# Designing an antibody Fv against a VapC family toxin

The target is a type II toxin-antitoxin system VapC family toxin from an unclassified Okeania.

Target sequence: MSKFVVDANVAIKWVIPEIQTELVLSLLNNQDNLLLVPDFFFPEIGNILWKRVRRGEMNITQAQLSLDTLKSVDIKVFPSEPLIKSALDIAYRINQAVYDCVYLSLAINHQCLMVKSIQN

Starting Fv, with each chain numbered sequentially: VH: EVQLVESGPALVKPTQTLTLTCSFSGFSLSDDDIAYSWIRQPPGKALEWLALITQTAGKDYITYSSSLKTRLTISKDTSKSQVVLTMTNMDPVDTATYYCARGRRFGFGLPPEFDLWGRGTLVTVSS VL: QPVLTQPPSASGTPGQRVTISCSGSSSKFDRALVSWYQQVPGTAPKLLIYGNSLRASGVPDRFSGSKSATSASLAISGLQSEDEADYYCAATRLGRGYKHVFGGGTKLTVL

Here is the predicted structure of the unmutated complex.
């Protein structure tokens, strides 16, 4: 069983077909993958969908459906509070936002890779 | 018109290997939005999902029913517009109508859902 | 791998509304996506509802689906004699190779 920490920008691509990639879909198509996220992952997804609704890219019904679809993914959710001191230390060392470093801390804690999208 | 047609033996003896072919007409098997599946139904009983094959960016991904995975093989031949299921060590309890089905991905990243079914083929396992 | 439980039968009279339930006793059902299939005896199943509540192409709007954390429902309003069939719920999740599980089926009789 392979473990991956997945950030919200990767996961949103599962439910927005025009920006899906082979890598993103392969995470879902492989039945042996275990996908890990911190607890603030779902609020992040909610905000990404809200921004798309606000920009007129989808309506609220479509956004709610996308959320239901994403919630159907077998994702293990971990509390972020126990990770915060390690995340702050990592943020200091690599000069990155603490939110991103919580994902890294989770990946280190579970000895697994993090999947992060490259934005256009 | 888009169709799926199952073909294979109507009678199989216990311990033999069953091979079923699903032939598609009216569309290509190379569509990344399509999955192909086998589902069976014993006489008078419920539907049972067996296997699924789907393609993403030229790679095939295969999944089997957990209880039957050691007996099942699914493959796709795009040049022949066919999907093939092989099931080993057949037993009388495997007597069923076997359906092939197309799973189409609808919007919003939804998983494949079976929006087109073949007529089914009855396979009887008996001495 | 949730077990999907349906009542084995349901009935209604023409013009009425009938609801067929589909329940999972496992917490895994809460996050599953539910679909519904109609099977007229002697024929292949036909997709009615997918994504919990979306109607497949050509399905009349008198068919509707809904889902809660522990159950899903197929509602048929304006019941017609041709609605007499077996009805199956199915569950899948995004990921895990799109494994599907079917409920036991409900035989709907139109009285």
């Amino acid at each position: 069983m392979s473990k991956f920490v997945v950030d919200a920008n990767v996961a949103i691509k599962w439910v927005i077909p025009e920006i899906q990639t082979e890598l993103v879909l392969s995470l879902l198509n492989n039945q042996d993958n275990l996908l890990l996220v911190p607890d603030f992952f779902f609020p992040e997804i909610g905000n990404i969908l809200w921004k798309r609704v606000r920009r007129g890219e989808m309506n609220i019904t479509q956004a709610q459906l996308s959320l239901d679809t994403l919630k159907s993914v077998d994702i293990k959710v971990f509390p972020s509070e126990p990770l915060i001191k390690s995340a702050l230390d990592i943020a200091y060392r690599i000069n990155q936002a603490v939110y991103d470093c919580v994902y890294l801390s989770l990946a280190i804690n579970h000895q697994c890779l993090m999947v992060k999208s490259i934005q256009n | 018109e888009v169709q799926l047609v199952e073909s294979g033996p109507a009678l199989v003896k216990p311990t033999q290997t069953l091979t079923l072919t699903c032939s598609f007409s009216g569309f290509s098997l190379s569509d990344d939005d399509i999955a192909y599946s086998w589902i069976r139904q014993p006489p008078g009983k419920a539907l049972e999902w067996l296997a699924l094959i789907t393609q993403t960016a030229g790679k095939d991904y295969i999944t089997y029913s957990s209880s039957l995975k050691t007996r099942l093989t699914i493959s796709k031949d795009t040049s022949k517009s066919q999907v093939v299921l092989t099931m080993t060590n057949m037993d009388p309890v495997d007597t069923a109508t076997y359906y092939c089905a197309r799973g189409r991905r609808f919007g919003f990243g939804l998983p494949p859902e079976f929006d087109l079914w073949g007529r089914g083929t009855l396979v009887t396992v008996s001495s | 791998q949730p077990v999907l439980t349906q009542p084995p039968s349901a009935s209604g009279t023409p013009g009425q509304r009938v609801t067929i339930s589909c329940s999972g006793s496992s917490s895994k059902f809460d996050r599953a996506l539910v679909s519904w299939y109609q099977q007229v005896p002697g024929t292949a199943p036909k997709l009615l509802i997918y994504g919990n509540s979306l109607r497949a192409s050509g399905v009349p709007d008198r068919f509707s689906g809904s889902k809660s954390a522990t159950s899903a429902s197929l509602a048929i309003s304006g019941l017609q004699s041709e609605d007499e069939a077996d009805y199956y719920c199915a569950a899948t999740r995004l990921g895990r190779g799109y494994k599907h599980v079917f409920g036991g089926g409900t035989k709907l009789t139109v009285l």

All structures and binding outcomes here are computed predictions, not measurements.

## Round 1: VL Leu54Trp + VL Gly95Ala

Predicted binding of this variant is far weaker than that of the starting design, which remains the working design. VL Leu54 in CDR-L2 rests against target Leu65, while VL Gly95 in CDR-L3 grazes target Leu28. Both mutations add bulk, so crowding is plausible, but the variant has no reliable pose to confirm it.

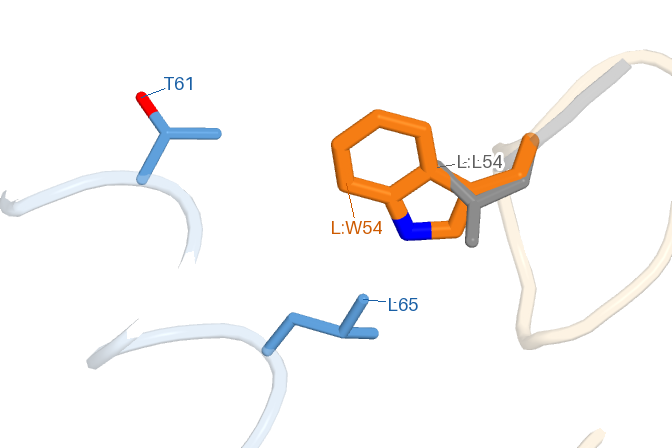
VL Leu54Trp, laid onto the earlier pose near target Thr61 and Leu65, with the old side chain gray, the new orange and the target blue. Dashes in these pictures mark polar contacts in a single prediction; some don't hold up in repeat predictions, and the text doesn't count them.

## Round 2: VH Phe108Thr + VL Arg31Trp

The predicted outcome is a loss of binding. VH Phe108 in CDR-H3 packs against target Gln62 and Leu65, whereas the smaller threonine meets target Val15 and Pro17. In CDR-L1, tryptophan keeps VL Arg31's packing against target Lys71 but loses its hydrogen bond to that backbone. Either change could be responsible.

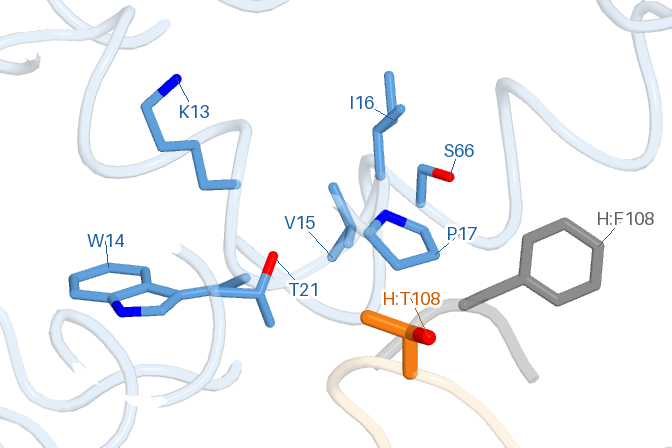
VH Phe108Thr near target Val15, Pro17 and Ser66.

## Round 3: VH Tyr61Gly + VL Leu33Asp

This pair is predicted to fall far short of the working design. VH Tyr61 in CDR-H2 covers target Ser26 and Asn29, and VL Leu33 in CDR-L1 covers target Thr69 and Ser72. No dependable pose emerges. Glycine removes the ring's packing surface, and aspartate may be repelled by target Asp68.

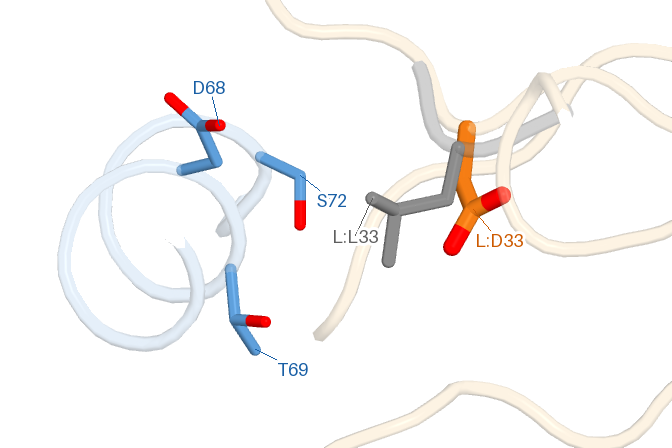
VL Leu33Asp near target Asp68, Thr69 and Ser72.

## Round 4: VL Leu33Lys + VL Gly95Phe

The variant performs far worse in prediction, again without a trustworthy pose. Both charges have now accompanied large losses at VL position 33, which may prefer nonpolar packing against target Thr69 and Ser72. However, the bulky ring at VL position 95 could equally explain this result.

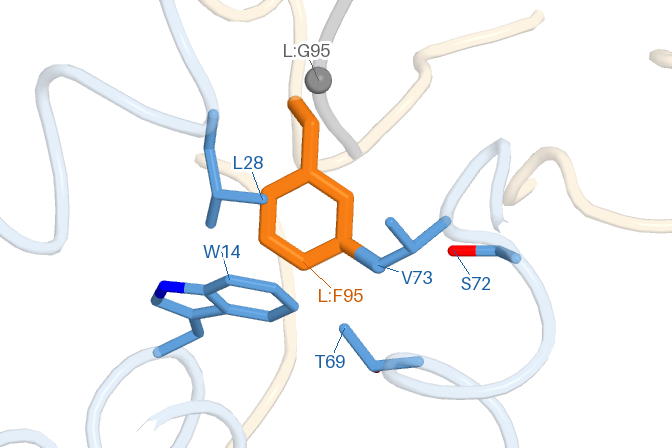
VL Gly95Phe near target Trp14, Leu28 and Val73.

## Round 5: VH Gly107Arg

If we introduce VH Gly107Arg, we see tighter predicted binding, and this becomes the working design. Neither residue at this CDR-H3 position steadily touches the target, so the effect is probably indirect, perhaps through a less flexible loop. The neighboring VH Phe108 gains a backbone hydrogen bond to target Thr69 and VH Thr56 reaches target Glu22, although VL Arg96 loses its salt bridge to target Asp74.

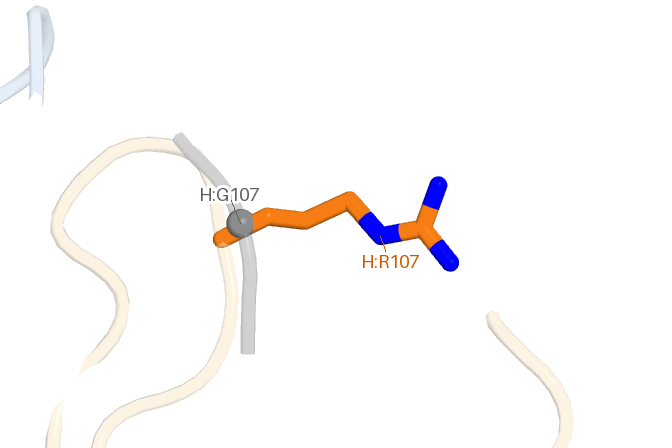
VH Gly107Arg, with no target residue close enough to draw.

## Round 6: VL Leu94Met + VL Gly97Arg

Predicted binding is weaker than the working design's. VL Leu94 in CDR-L3 packs against target Thr69 and Val73, and its backbone pairs with those of target Ser72 and Asp74. Methionine also reaches target Trp14 and Leu28 but loses the Asp74 pairing. VL Arg97 merely brushes target Gln31, giving up glycine's backbone bond to target Leu28. The extra packing may not repay the lost backbone bonds.

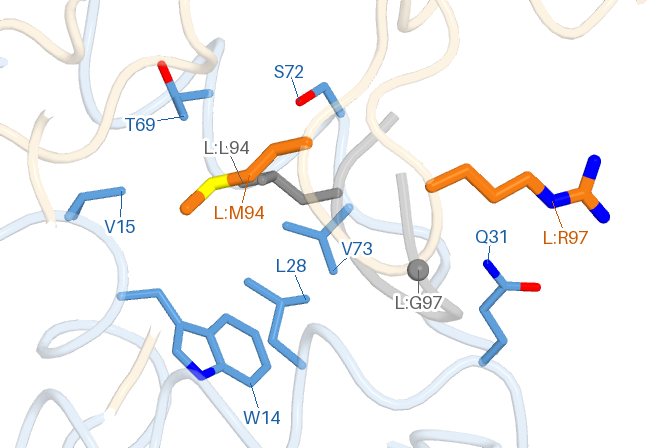
VL Leu94Met + VL Gly97Arg near target Trp14, Leu28, Gln31 and Val73.

## Round 7: VH Phe108Gly

The result is a predicted loss of binding. Packing against target Gln62 and Leu65 disappears, as does the backbone bond to target Thr69, and glycine only skims target Val15 and Pro17. In this design, phenylalanine appears to help hold CDR-H3 against the target helix.

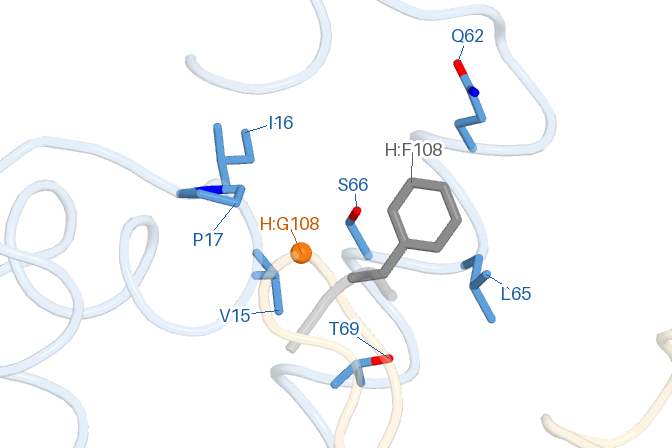
VH Phe108Gly near target Val15, Pro17, Gln62, Leu65 and Thr69.

## Round 8: VL Leu94Ile + VL Tyr98Arg

This combination is expected to underperform the working design. Isoleucine preserves the backbone pairing and trades target Thr69 for Leu28. VL Tyr98 in CDR-L3 both packs against and hydrogen-bonds to target Asn29, while arginine finds no lasting contact. Losing the tyrosine is a plausible cause, though it is not tested alone.

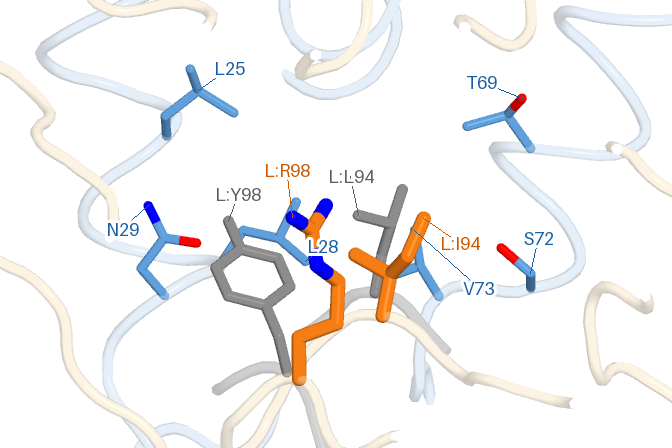
VL Leu94Ile + VL Tyr98Arg near target Leu28, Asn29 and Val73.

## Round 9: VH Tyr61Gln + VL Leu94Gln

The modelled variant performs worse against the target. VH Tyr61 spans target Ser26, Asn29 and Asn30, but glutamine retains only Asn29, suggesting that the broad ring suits this surface. VL Gln94 keeps the backbone pairing and shifts from target Thr69 to Leu28, so it may also contribute.

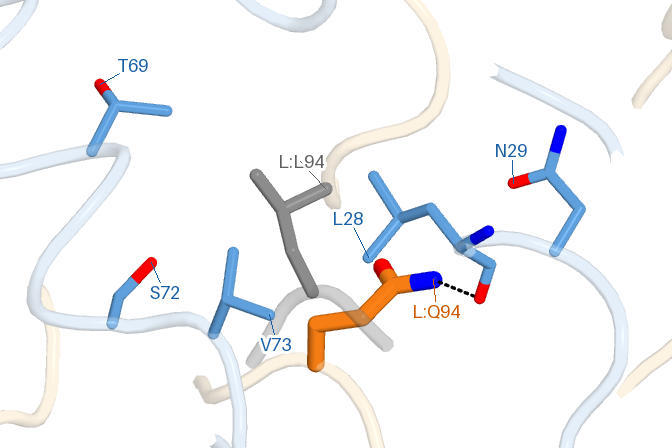
VL Leu94Gln near target Leu28, Thr69, Ser72 and Val73.

## Round 10: VL Arg31Lys

With VL Arg31Lys, we see much looser predicted binding. Both residues are positive and pack against target Lys71, so their own contacts do not explain the drop. Elsewhere, VL Leu94 loses its pairing with target Asp74, and VH Phe108 leaves target Leu65 and Thr69. Arginine's flat guanidinium group, with its richer hydrogen bonding, may matter beyond charge.

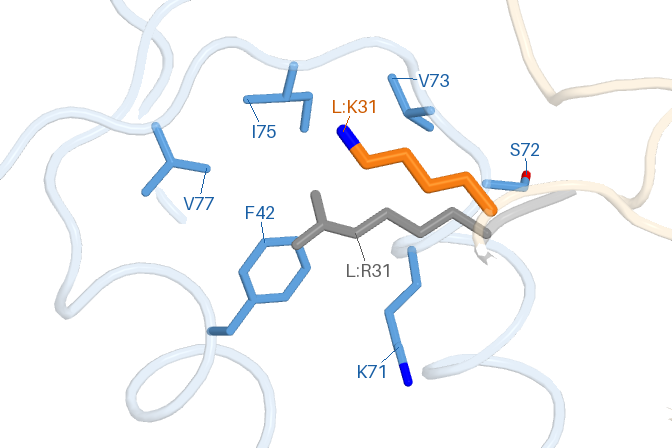
VL Arg31Lys near target Lys71, Val73 and Ile75.

## Round 11: VL Leu54Tyr

Binding is computed to be weaker than the working design's. Tyrosine still contacts target Leu65, but VH Phe108 loses its hold on target Gln62, Leu65 and Thr69. A larger ring may disturb CDR-H3 at this shared patch, which would also fit the tryptophan in round 1.

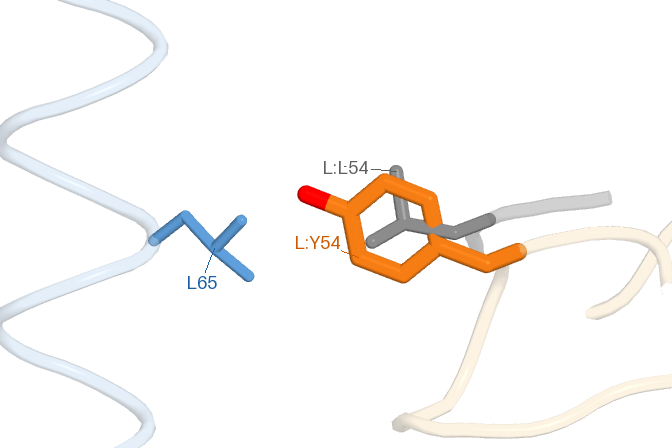
VL Leu54Tyr beside target Leu65.

## Round 12: VH Leu110Tyr + VL Gly95Thr

The predicted outcome is reduced binding. In CDR-H3, VH Leu110 grazes target Thr69, whereas tyrosine packs against target Leu65, which VH Phe108 vacates. VL Thr95 adds packing with target Val73 and Asp74 and a bond to the Asp74 backbone, but VL Leu94 loses its own pairing there. The new contacts seem to displace existing ones.

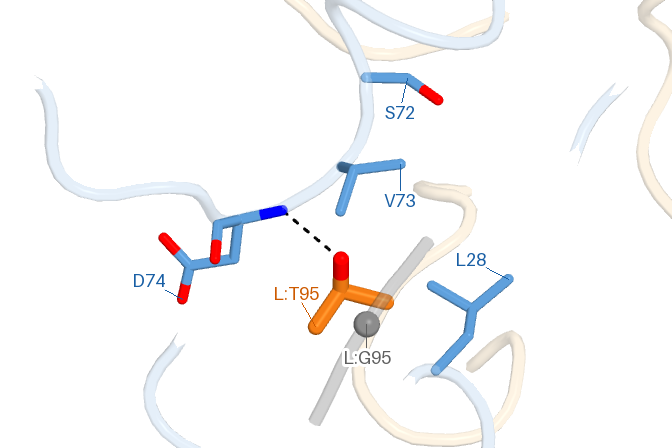
VL Gly95Thr near target Leu28, Val73 and Asp74.

## Round 13: VL Leu94His + VL Lys99Arg

This pair is predicted to outperform the working design and replaces it. Histidine keeps the backbone pairing and the packing against target Val73, and adds a hydrogen bond to target Ser72 that leucine's side chain cannot make. VL Arg31 gains a bond to the target Val73 backbone, and VL Gly95 gains one to target Gln31, while VH Phe108 lets go of target Leu65 and Thr69. Neither residue at VL position 99 steadily touches the target. Histidine is therefore the likelier contributor, but an indirect role for the arginine remains possible.

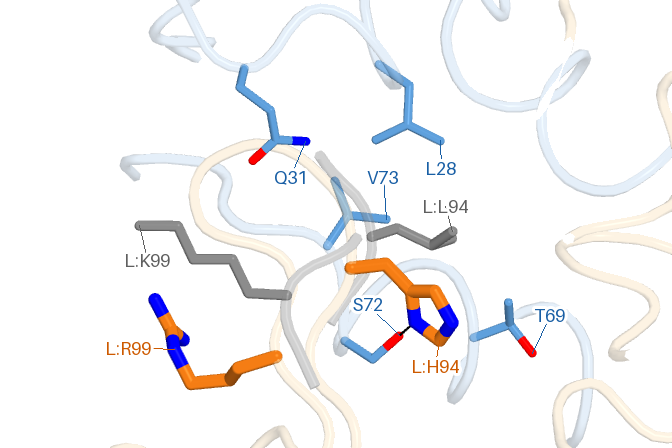
VL Leu94His + VL Lys99Arg near target Gln31, Ser72 and Val73.

## Round 14: VH Phe108Gly

The variant performs on par in prediction, and the working design stays unchanged. Phenylalanine now packs only against target Gln62, and glycine makes just glancing contacts, including with target Val15 and Pro17. With less to lose than in round 7, the ring appears dispensable: a mutation's cost depends on the design around it.

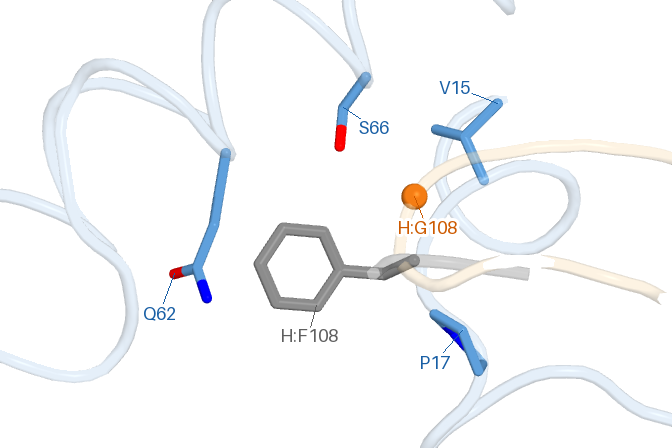
VH Phe108Gly near target Val15, Pro17, Gln62 and Ser66.

## Round 15: VH Ala57Gly + VH Phe108Gly

If we introduce both glycines, predicted binding holds steady, and neither is carried forward. VH Ala57 in CDR-H2 only brushes target Glu22 and Leu23, and glycine still brushes Glu22. VH Gly108 gives up target Gln62 for faint contact with Pro17 and Gln20. Neither original side chain seems to bear much load here.

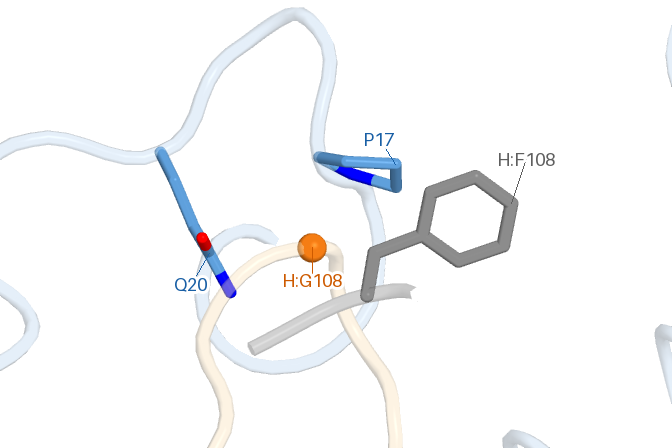
VH Phe108Gly near target Pro17 and Gln20, with the old binder laid onto the new pose.

## Round 16: VH Thr56Ser + VH Tyr61Arg

Predicted binding is weaker than the working design's. VH Thr56 in CDR-H2 packs against target Glu22, Leu25 and Ser26 and hydrogen-bonds to Asn29. Serine, lacking the methyl group, barely reaches Glu22. VH Arg61 keeps target Asn29 but loses Ser26 and Asn30. VL Arg31 and VL His94 also lose hydrogen bonds, suggesting that weakening CDR-H2 unsettles the wider interface.

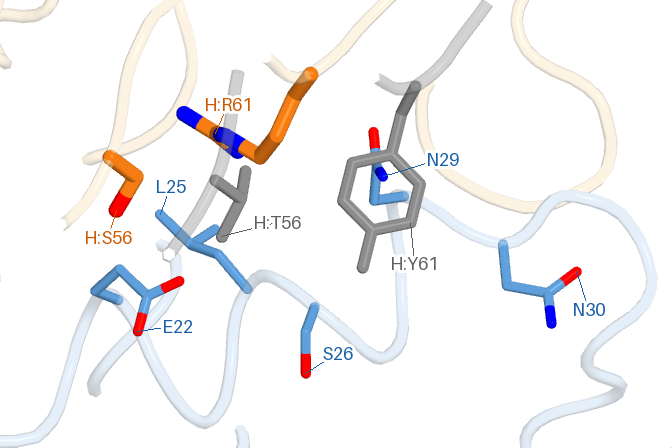
VH Thr56Ser + VH Tyr61Arg near target Glu22, Leu25, Ser26, Asn29 and Asn30.

## The resulting design

The best design is that of round 13, carrying VH Gly107Arg + VL Leu94His + VL Lys99Arg. It is predicted to bind far better than the start, with a confidently modelled interface.

Final sequence: VH: EVQLVESGPALVKPTQTLTLTCSFSGFSLSDDDIAYSWIRQPPGKALEWLALITQTAGKDYITYSSSLKTRLTISKDTSKSQVVLTMTNMDPVDTATYYCARGRRFRFGLPPEFDLWGRGTLVTVSS VL: QPVLTQPPSASGTPGQRVTISCSGSSSKFDRALVSWYQQVPGTAPKLLIYGNSLRASGVPDRFSGSKSATSASLAISGLQSEDEADYYCAATRHGRGYRHVFGGGTKLTVL

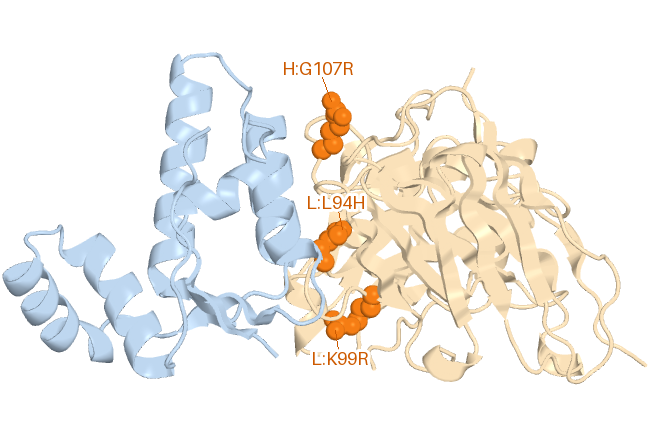
The whole final complex, with the target pale blue, the binder pale orange and the mutated side chains as orange spheres.

## What this target wants

The predictions favor hydrogen bonding along target residues 71 to 75. Arginine at VL position 31 bonds to the backbone of target Lys71, Val73 and Ile75, and lysine is a poor substitute. VL His94 pairs with target Ser72 and Asp74, while VL Arg93 forms a salt bridge with Asp74.

Around target Glu22 to Asn30, they favor threonine at VH position 56 and tyrosine at VH position 61. Around target Leu65 to Ser72, they favor leucines at VL positions 33 and 54. They also favor arginine over glycine at VH position 107, apparently indirectly, whereas VH Ala57 and VH Phe108 tolerate glycine in the final design.

The predictions disfavor aromatic rings at VL position 54. They also caution against charge at VL position 33, side chains in place of VL Gly95 or VL Gly97, and replacing VL Tyr98. These last cautions, like the preferences at VH positions 56 and 61 and VL position 94, rest on paired mutations and are less certain.